# Designing a minibinder against an actinomycete response regulator

The binder covers a surface that runs from the target's N-terminal loop, along a helical stretch rich in hydrophobic side chains, to further helices and loops dotted with arginine and lysine. The target is a response regulator transcription factor from Actinomycetes, possibly just one domain of it, and the binder is an 88-residue helical protein. All structures and effects on binding described here are computed, and none is measured.

Target sequence: PGRTTLAPAVADRLMQRLRSPHSSLTQRETEVLSLVAEGLSNQGIGRRLHLTEGTVKSHLARIFAKLGVESRTAAVATATDLGLIRR

Starting binder: SLTPLEQDDLDQREYMRIARKLEKAVEAGDADEFAKIALSAPKNHFEILVYRSVAEMLLKGISEEKIVAFLDEVEKDEEAAAIFLEAQ

Computed backbone of the complex, before any changes:
């Protein structure tokens, strides 16, 4: 197999996206997560916020990474426990 | 059949599994492994499209500066990037 290495600047940017090491939710991420807590699907969220479904999925991926969770139910529960959203 | 919410959850769990593999490749600094994982992943998530674009640039020998510029543009306006990449 090849032995091509990632340049440090590329690796840093990729890791930033994969881990989301700054753990606070952005305003848009908070909006998205609040709509998840209301029971909206990704499509419903996209309609409400005027975003593509792909963008909604991206926001959710970053939310899940920041909260350390793997499901919508866990995301809502964790965010509620941390006081990031209201139920 | 699955409800939309159940399908959304499955899609996110699959993405998270793939993301963990990508993370391991990046931690190892392994561009070939990163590209292999990204290019074999289903194109059903915007983040996958971003990683596939980076993988293609790596395989084509595109400079790190251009790859960083791409990633910085995605970070600057993810919603615009999503529209652009999803149209590809």
């Amino acid at each position: 197999p090849g032995r091509t290495t990632l340049a440090p600047a590329v690796a840093d940017r990729l890791m930033q996206r994969l881990r989301s090491p700054h753990s606070s939710l952005t305003q848009r991420e908070t909006e998205v997560l609040s709509l998840v807590a209301e029971g909206l699907s990704n499509q419903g969220i996209g309609r409400r916020l005027h975003l593509t479904e792909g963008t909604v999925k991206s926001h959710l991926a970053r939310i899940f990474a920041k909260l350390g969770v793997e499901s919508r139910t866990a995301a809502v529960a964790t965010a509620t426990d941390l006081g990031l959203i209201r139920r | 059949s699955l409800t939309p919410l159940e399908q959304d959850d499955l899609d996110q769990r699959e993405y998270m599994r793939i993301a963990r593999k990508l993370e391991k490749a990046v931690e190892a600094g392994d561009a070939d492994e990163f590209a292999k994982i990204a290019l074999s992943a289903p194109k059903n998530h915007f983040e996958i499209l971003v990683y596939r674009s980076v993988a293609e640039m790596l395989l084509k020998g595109i400079s790190e500066e251009k790859i960083v510029a791409f990633l910085d543009e995605v970070e600057k306006d993810e919603e615009a990037a999503a529209i652009f990449l999803e149209a590809q």

Each design makes one or more swaps in the binder and is compared with the reference, meaning the best design so far. The starting binder is the first reference.

## Design 1

Q: The binder's I83, in helix 5, makes no lasting contact with the target. What does I83->L do?

A: The swap is predicted to be harmless but brings no gain, so the reference stays. Leucine does not engage the target either, and this exchange of similar hydrophobic side chains probably goes unnoticed at the interface.

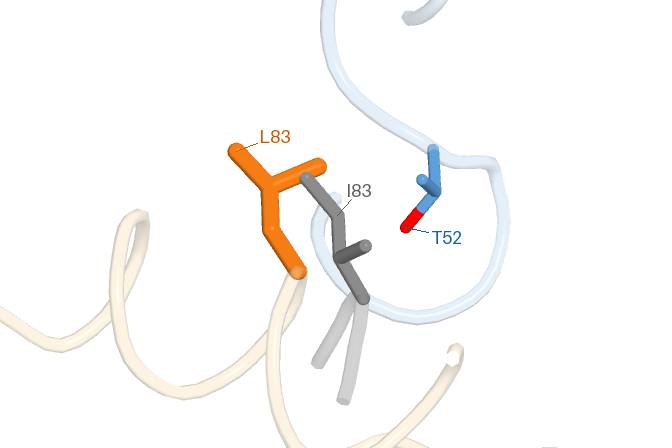
The I83->L swap near the target's T52, with the old side chain in gray, the new one in orange and target residues in blue. Throughout, dashed lines are the polar contacts of just the one model drawn; the text follows the consensus of the predictions, so the two can differ.

## Design 2

Q: M16 in binder helix 1 grazes the target's A61 and A65, while E78 in helix 5 forms salt bridges with the target's R17 and R62. How does M16->F/E78->H fare?

A: It is predicted to bind better and becomes the reference. Phenylalanine settles against the target's A61, F64 and E70. Histidine hydrogen-bonds to the target's R17 and S58 and rests against its R62. Fuller aromatic packing and new hydrogen bonds may outweigh the lost salt bridges, but neither swap can be credited alone.

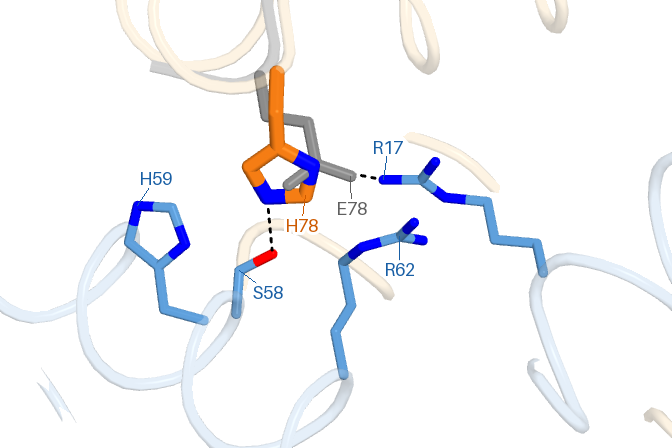
The E78->H swap with the target's R17, S58, H59 and R62.

## Design 3

Q: D8 in binder helix 1 hydrogen-bonds to the target's N42 and pairs with its R72, but also lies near its like-charged E53. What follows from D8->N?

A: The predicted effect is negative, and the swap is dropped. Asparagine keeps the hydrogen bond to the backbone of the target's N42 but loses the side-chain bond and the salt bridge. These apparently matter more than relief from the nearby negative charge.

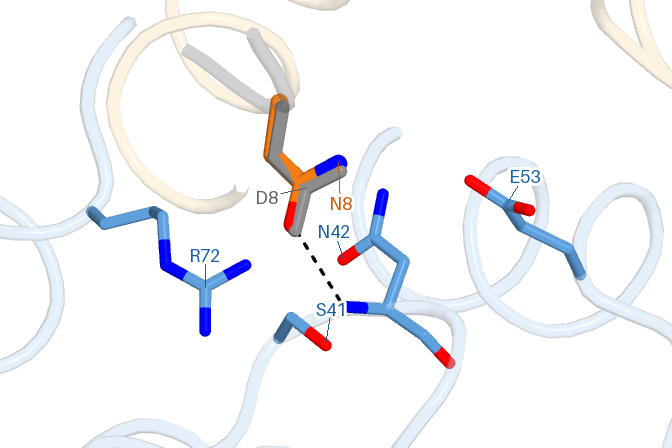
The D8->N swap with the target's S41, N42, E53 and R72.

## Design 4

Q: A19 in binder helix 1 only brushes the target's L18. What is the effect of A19->I?

A: It is expected to hurt, so alanine stays. Isoleucine does meet the target's L18, but binder residues D11, H45 and E47 lose contacts around the target's K57 and S58. The extra bulk may disturb how the binder sits.

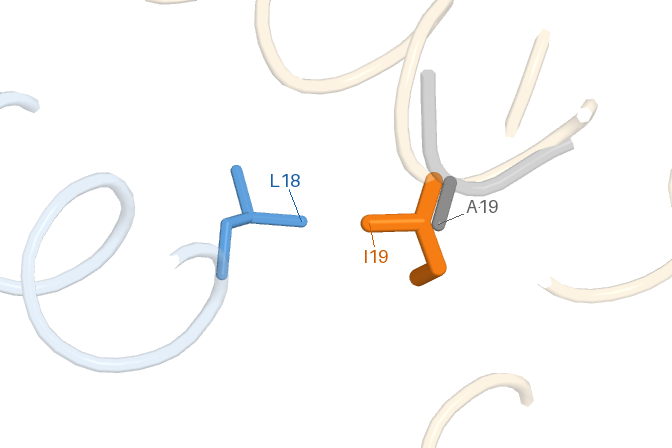
The A19->I swap beside the target's L18.

## Design 5

Q: H45, in the binder loop before helix 3, lies against the target's K57 and S58 and hydrogen-bonds to the backbone of that lysine. How does H45->N compare?

A: This design is predicted to bind far better and is the new reference. Asparagine keeps only the packing against the target's K57, while the binder's E47 and V50 reach the target's R62 and R17, respectively. A smaller loop residue may let helix 3 settle closer.

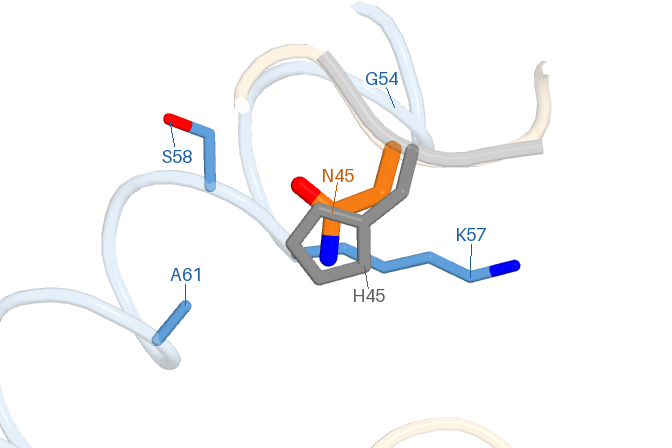
The H45->N swap with the target's G54, K57, S58 and A61.

## Design 6

Q: D32 in binder helix 2 hydrogen-bonds to the backbone of the target's T4. What does reversing its charge with D32->K do?

A: The predicted effect is neutral, and the reference stands. Lysine leans on the target's T4 without the hydrogen bond, and the binder's L58 and I62 pick up contacts with the target's R3. This terminal loop seems to accept either arrangement.

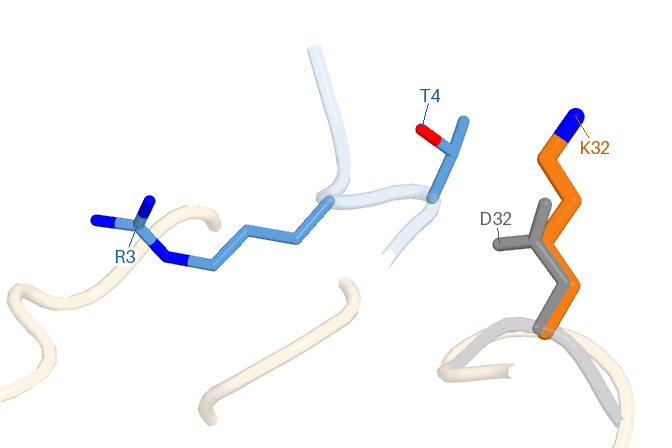
The D32->K swap with the target's R3 and T4.

## Design 7

Q: The binder's A19 still makes glancing contact with the target's L18. What happens with A19->L?

A: Leucine is predicted to be very harmful and is discarded. It gains no real grip on the target's L18, and binder residues L5, D11 and F16 lose contacts along helix 1. Together with the isoleucine result, this suggests that position 19 has little room for bulk.

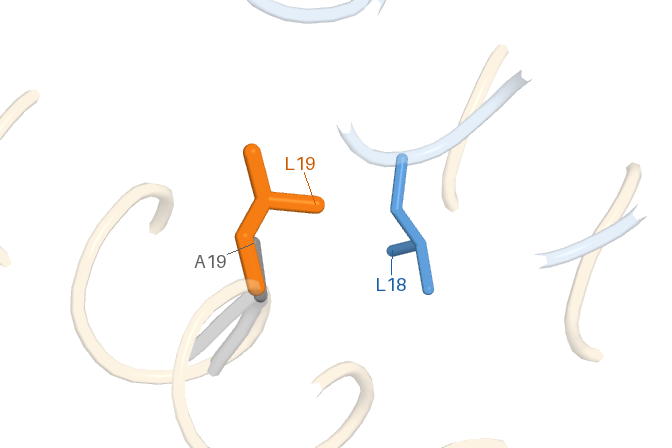
The A19->L swap by the target's L18, with the old binder overlaid on the new pose.

## Design 8

Q: Q12 in binder helix 1 rests against the target's F64. How does Q12->W fare?

A: It is predicted to bind much worse, so glutamine remains. Tryptophan spreads over the target's K57, L60, A61 and F64, but the binder's D8 loses its hydrogen bonds to the target's N42, and the binder's L5 leaves the target's S41. The large ring probably makes its contacts by displacing the start of helix 1.

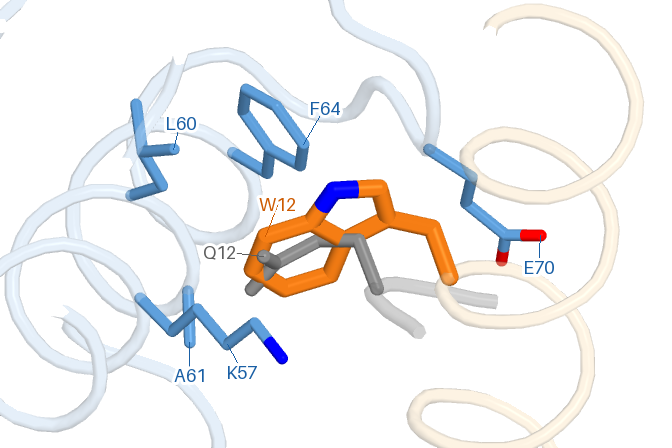
The Q12->W swap with the target's K57, L60, A61, F64 and E70.

## Design 9

Q: A25 in binder helix 1 lightly touches the target's L6. What comes of A25->L?

A: The swap is predicted to be harmless, with no benefit, and is not kept. Leucine finds no stable partner on the target, so its added hydrophobic surface probably goes unused.

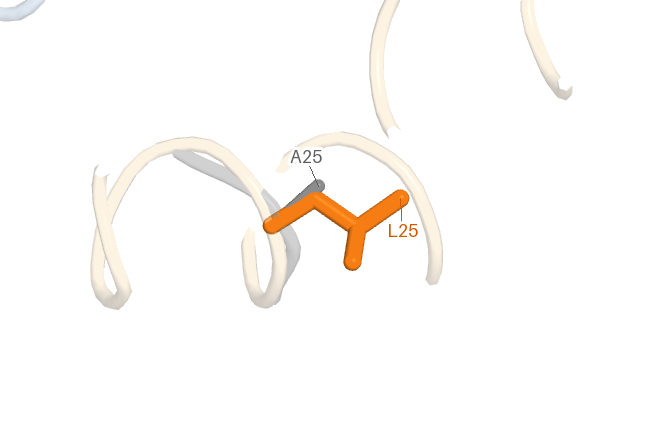
The A25->L swap, with no target residue close enough to draw.

## Design 10

Q: E75 in binder helix 4 forms salt bridges with the target's R17 and R62, and A82 in helix 5 sits against the target's T55. What does E75->R/A82->K do?

A: The predicted effect is strongly negative, and both swaps are dropped. The new arginine only skims the target's R17, while the lysine still meets the target's T55. The binder's E79 also loses its hold on the target's R28, L51 and H59. Adding positive charge opposite a basic surface is a likely cause, though the swaps cannot be separated.

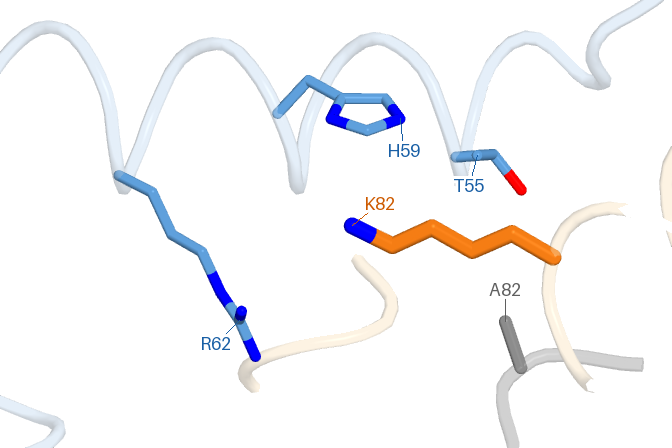
The A82->K swap with the target's T55, H59 and R62, the old binder overlaid on the new pose.

## Design 11

Q: F16 in binder helix 1 lies against the target's A61, F64 and E70. F46 in helix 3 touches the target's S58 and shares a backbone hydrogen bond with its G54. How does F16->R/F46->K compare?

A: The pair is expected to hurt badly, and the reference is unchanged. The binder moves to a different pose, with the arginine making no lasting contact and the lysine just grazing the target's Q27. Lost packing or added positive charge could be responsible, and neither swap is isolated.

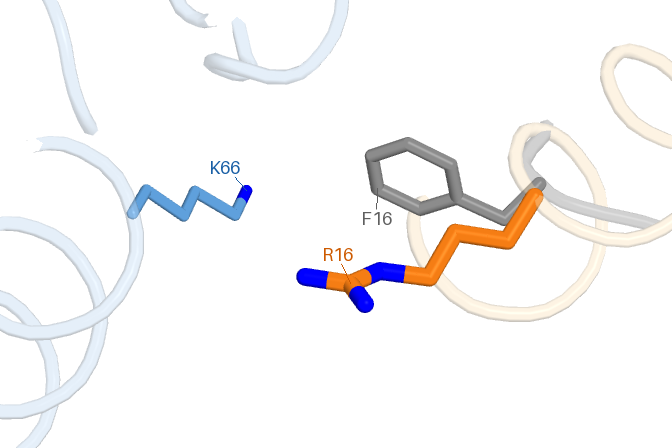
The F16->R swap near the target's K66, with the old binder overlaid on the new pose.

## Design 12

Q: D11 in binder helix 1 forms a salt bridge with the target's K57. What is the effect of D11->Y?

A: Tyrosine is predicted to be harmful, so aspartate stays. The ring still lies against the target's K57, but packing apparently cannot replace the charge pair.

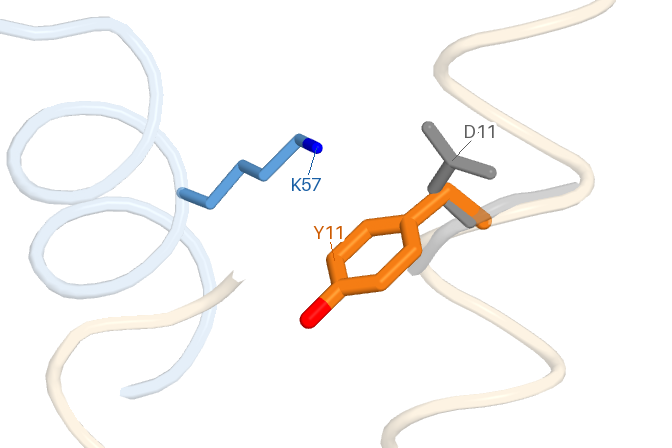
The D11->Y swap beside the target's K57.

## Design 13

Q: E79 in binder helix 5 pairs with the target's R28, hydrogen-bonds to its H59 and touches its L51. What follows from E79->W?

A: The design is predicted to bind far worse and is set aside. Tryptophan touches the same target residues but forms neither the salt bridge nor the hydrogen bond. This site seems to need polar partnering more than coverage.

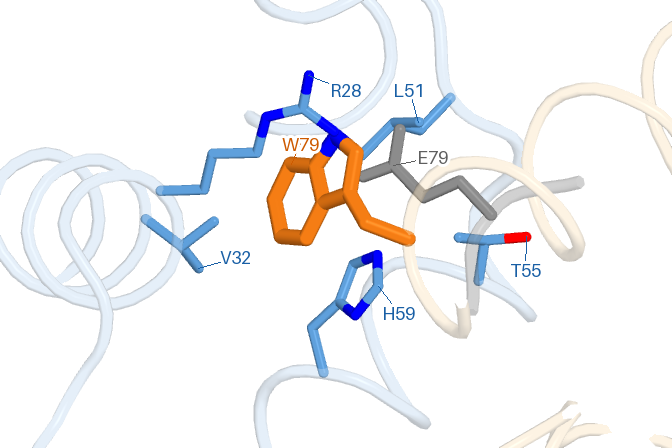
The E79->W swap with the target's R28, V32, L51, T55 and H59.

## Design 14

Q: D9 in binder helix 1 rests against the target's R72. How does D9->L fare?

A: The predicted effect is large and negative, so the reference holds. Leucine makes no lasting target contact, and binder residues F16, V50 and E86 lose contacts too. An acid may suit the neighboring arginine even without a salt bridge, though the contacts do not fully explain so large a change.

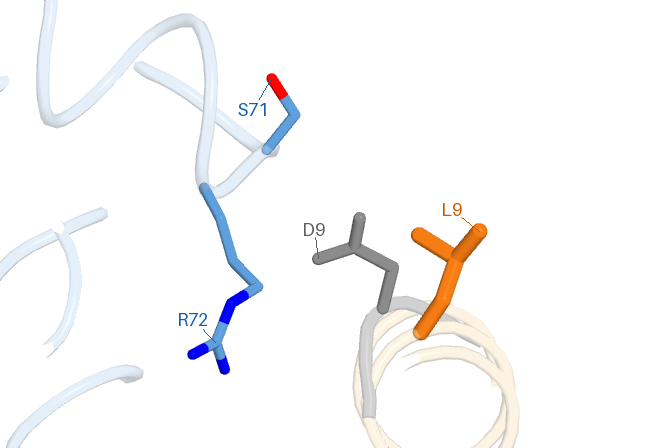
The D9->L swap with the target's S71 and R72.

## Design 15

Q: R20 in binder helix 1 forms a salt bridge with the target's E70. What does R20->N do?

A: It is predicted to bind about as well as the reference, which stays in place. Asparagine hardly reaches the target's E70, so this salt bridge appears to contribute little.

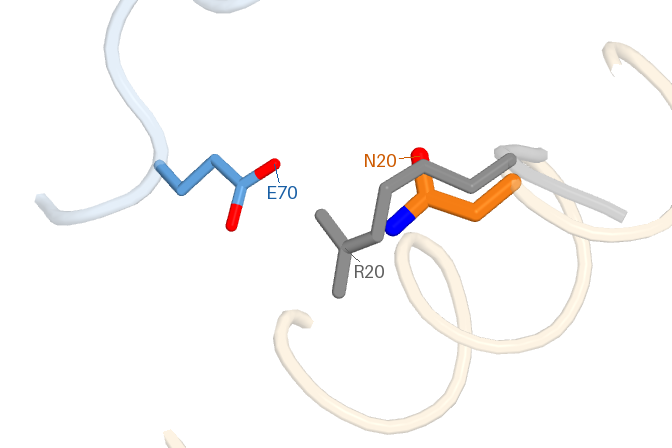
The R20->N swap beside the target's E70.

## Design 16

Q: V74 in binder helix 4 just brushes the target's R17. What comes of V74->Q?

A: Glutamine is expected to hurt and is not kept. It brushes the target's R17 much as valine does, so the contacts do not explain the result.

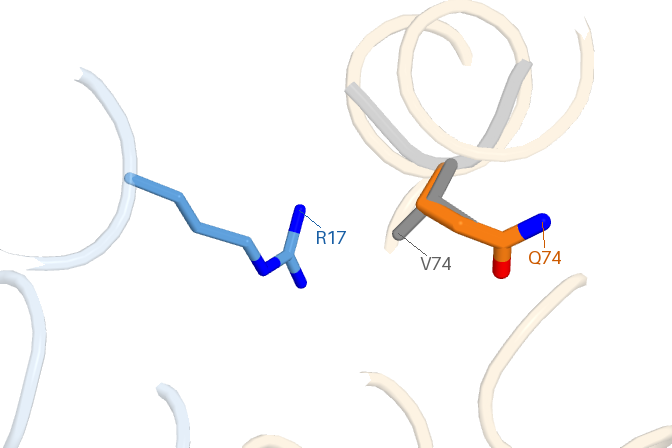
The V74->Q swap near the target's R17.

## Design 17

Q: The binder's F46 still touches the target's S58 and bonds through its backbone to the target's G54. How does F46->A compare?

A: The swap is predicted to be helpful, and this design becomes the reference. The backbone hydrogen bond survives without the ring. The binder's E47 gains contact with the target's A61 while losing a hydrogen bond to its S58. A small, uncharged side chain may let helix 3 fit more comfortably.

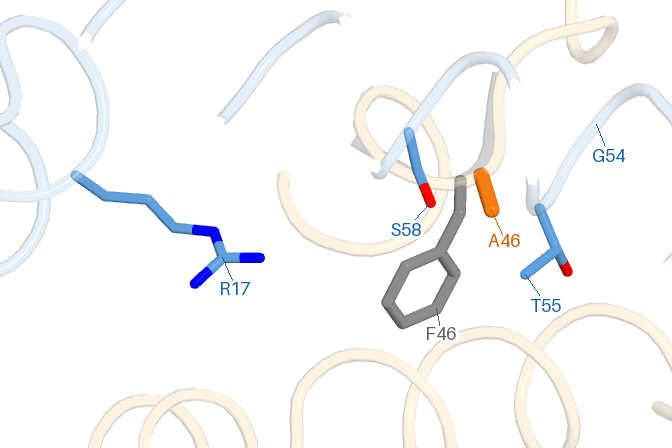
The F46->A swap with the target's R17, G54, T55 and S58.

## Design 18

Q: The binder's D8 still hydrogen-bonds to the target's N42 and pairs with its R72. What happens with D8->L?

A: Leucine is predicted to be very harmful and is dropped. It makes no lasting target contact, the binder changes position, and the binder's L5 and D11 lose contacts. Asparagine keeps some of the polar bonding and costs less, which suggests that both charge and hydrogen bonds anchor this end of helix 1.

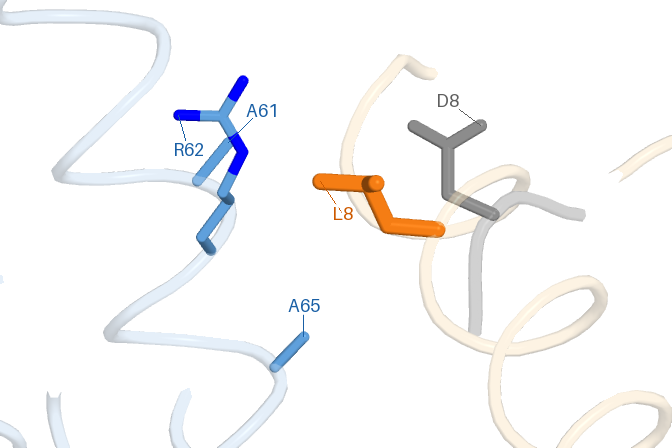
The D8->L swap with the target's A61, R62 and A65, the old binder overlaid on the new pose.

## What the target wants

The best design overall is design 17, which carries M16->F/H45->N/F46->A/E78->H. It is predicted to bind far better than the starting binder, and its interface is modelled with confidence.

Final binder: SLTPLEQDDLDQREYFRIARKLEKAVEAGDADEFAKIALSAPKNNAEILVYRSVAEMLLKGISEEKIVAFLDEVEKDHEAAAIFLEAQ

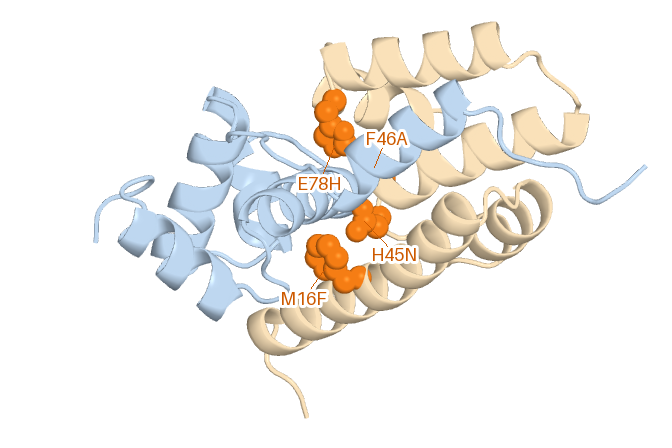
The whole final complex, with the target in pale blue, the binder in pale orange and the side chains that differ from the start as orange spheres.

The predictions favor acidic binder residues opposite the target's basic ones: D8 and D9 by the target's R72, D11 by its K57, and E79 by its R28. The binder's E75, facing the target's R17 and R62, probably belongs with them, although it is only changed as part of a pair.

They also favor compact side chains where helix 3 begins, namely asparagine at binder position 45 and alanine at 46. The binder's F16, against the target's A61 and F64, and H78, by the target's R17 and S58, are favored as a pair.

In the modelled complex, binder residues L22, V26, F34, Y51, V54, L58, I67, V68 and L71 cover the hydrophobic patch formed by the target's L6, V10, L14, M15 and L18. Nonpolar or aromatic side chains suit that patch, but no design tests them. Binder positions 20, 25, 32 and 83 tolerate the swaps tried.

The predictions argue against bulk at binder positions 12 and 19, glutamine at 74, and probably added positive charge opposite the target's arginines. Most consistently, they disfavor trading the acids at binder positions 8, 9, 11 and 79 for hydrophobic or aromatic side chains, even when the replacement still touches the target.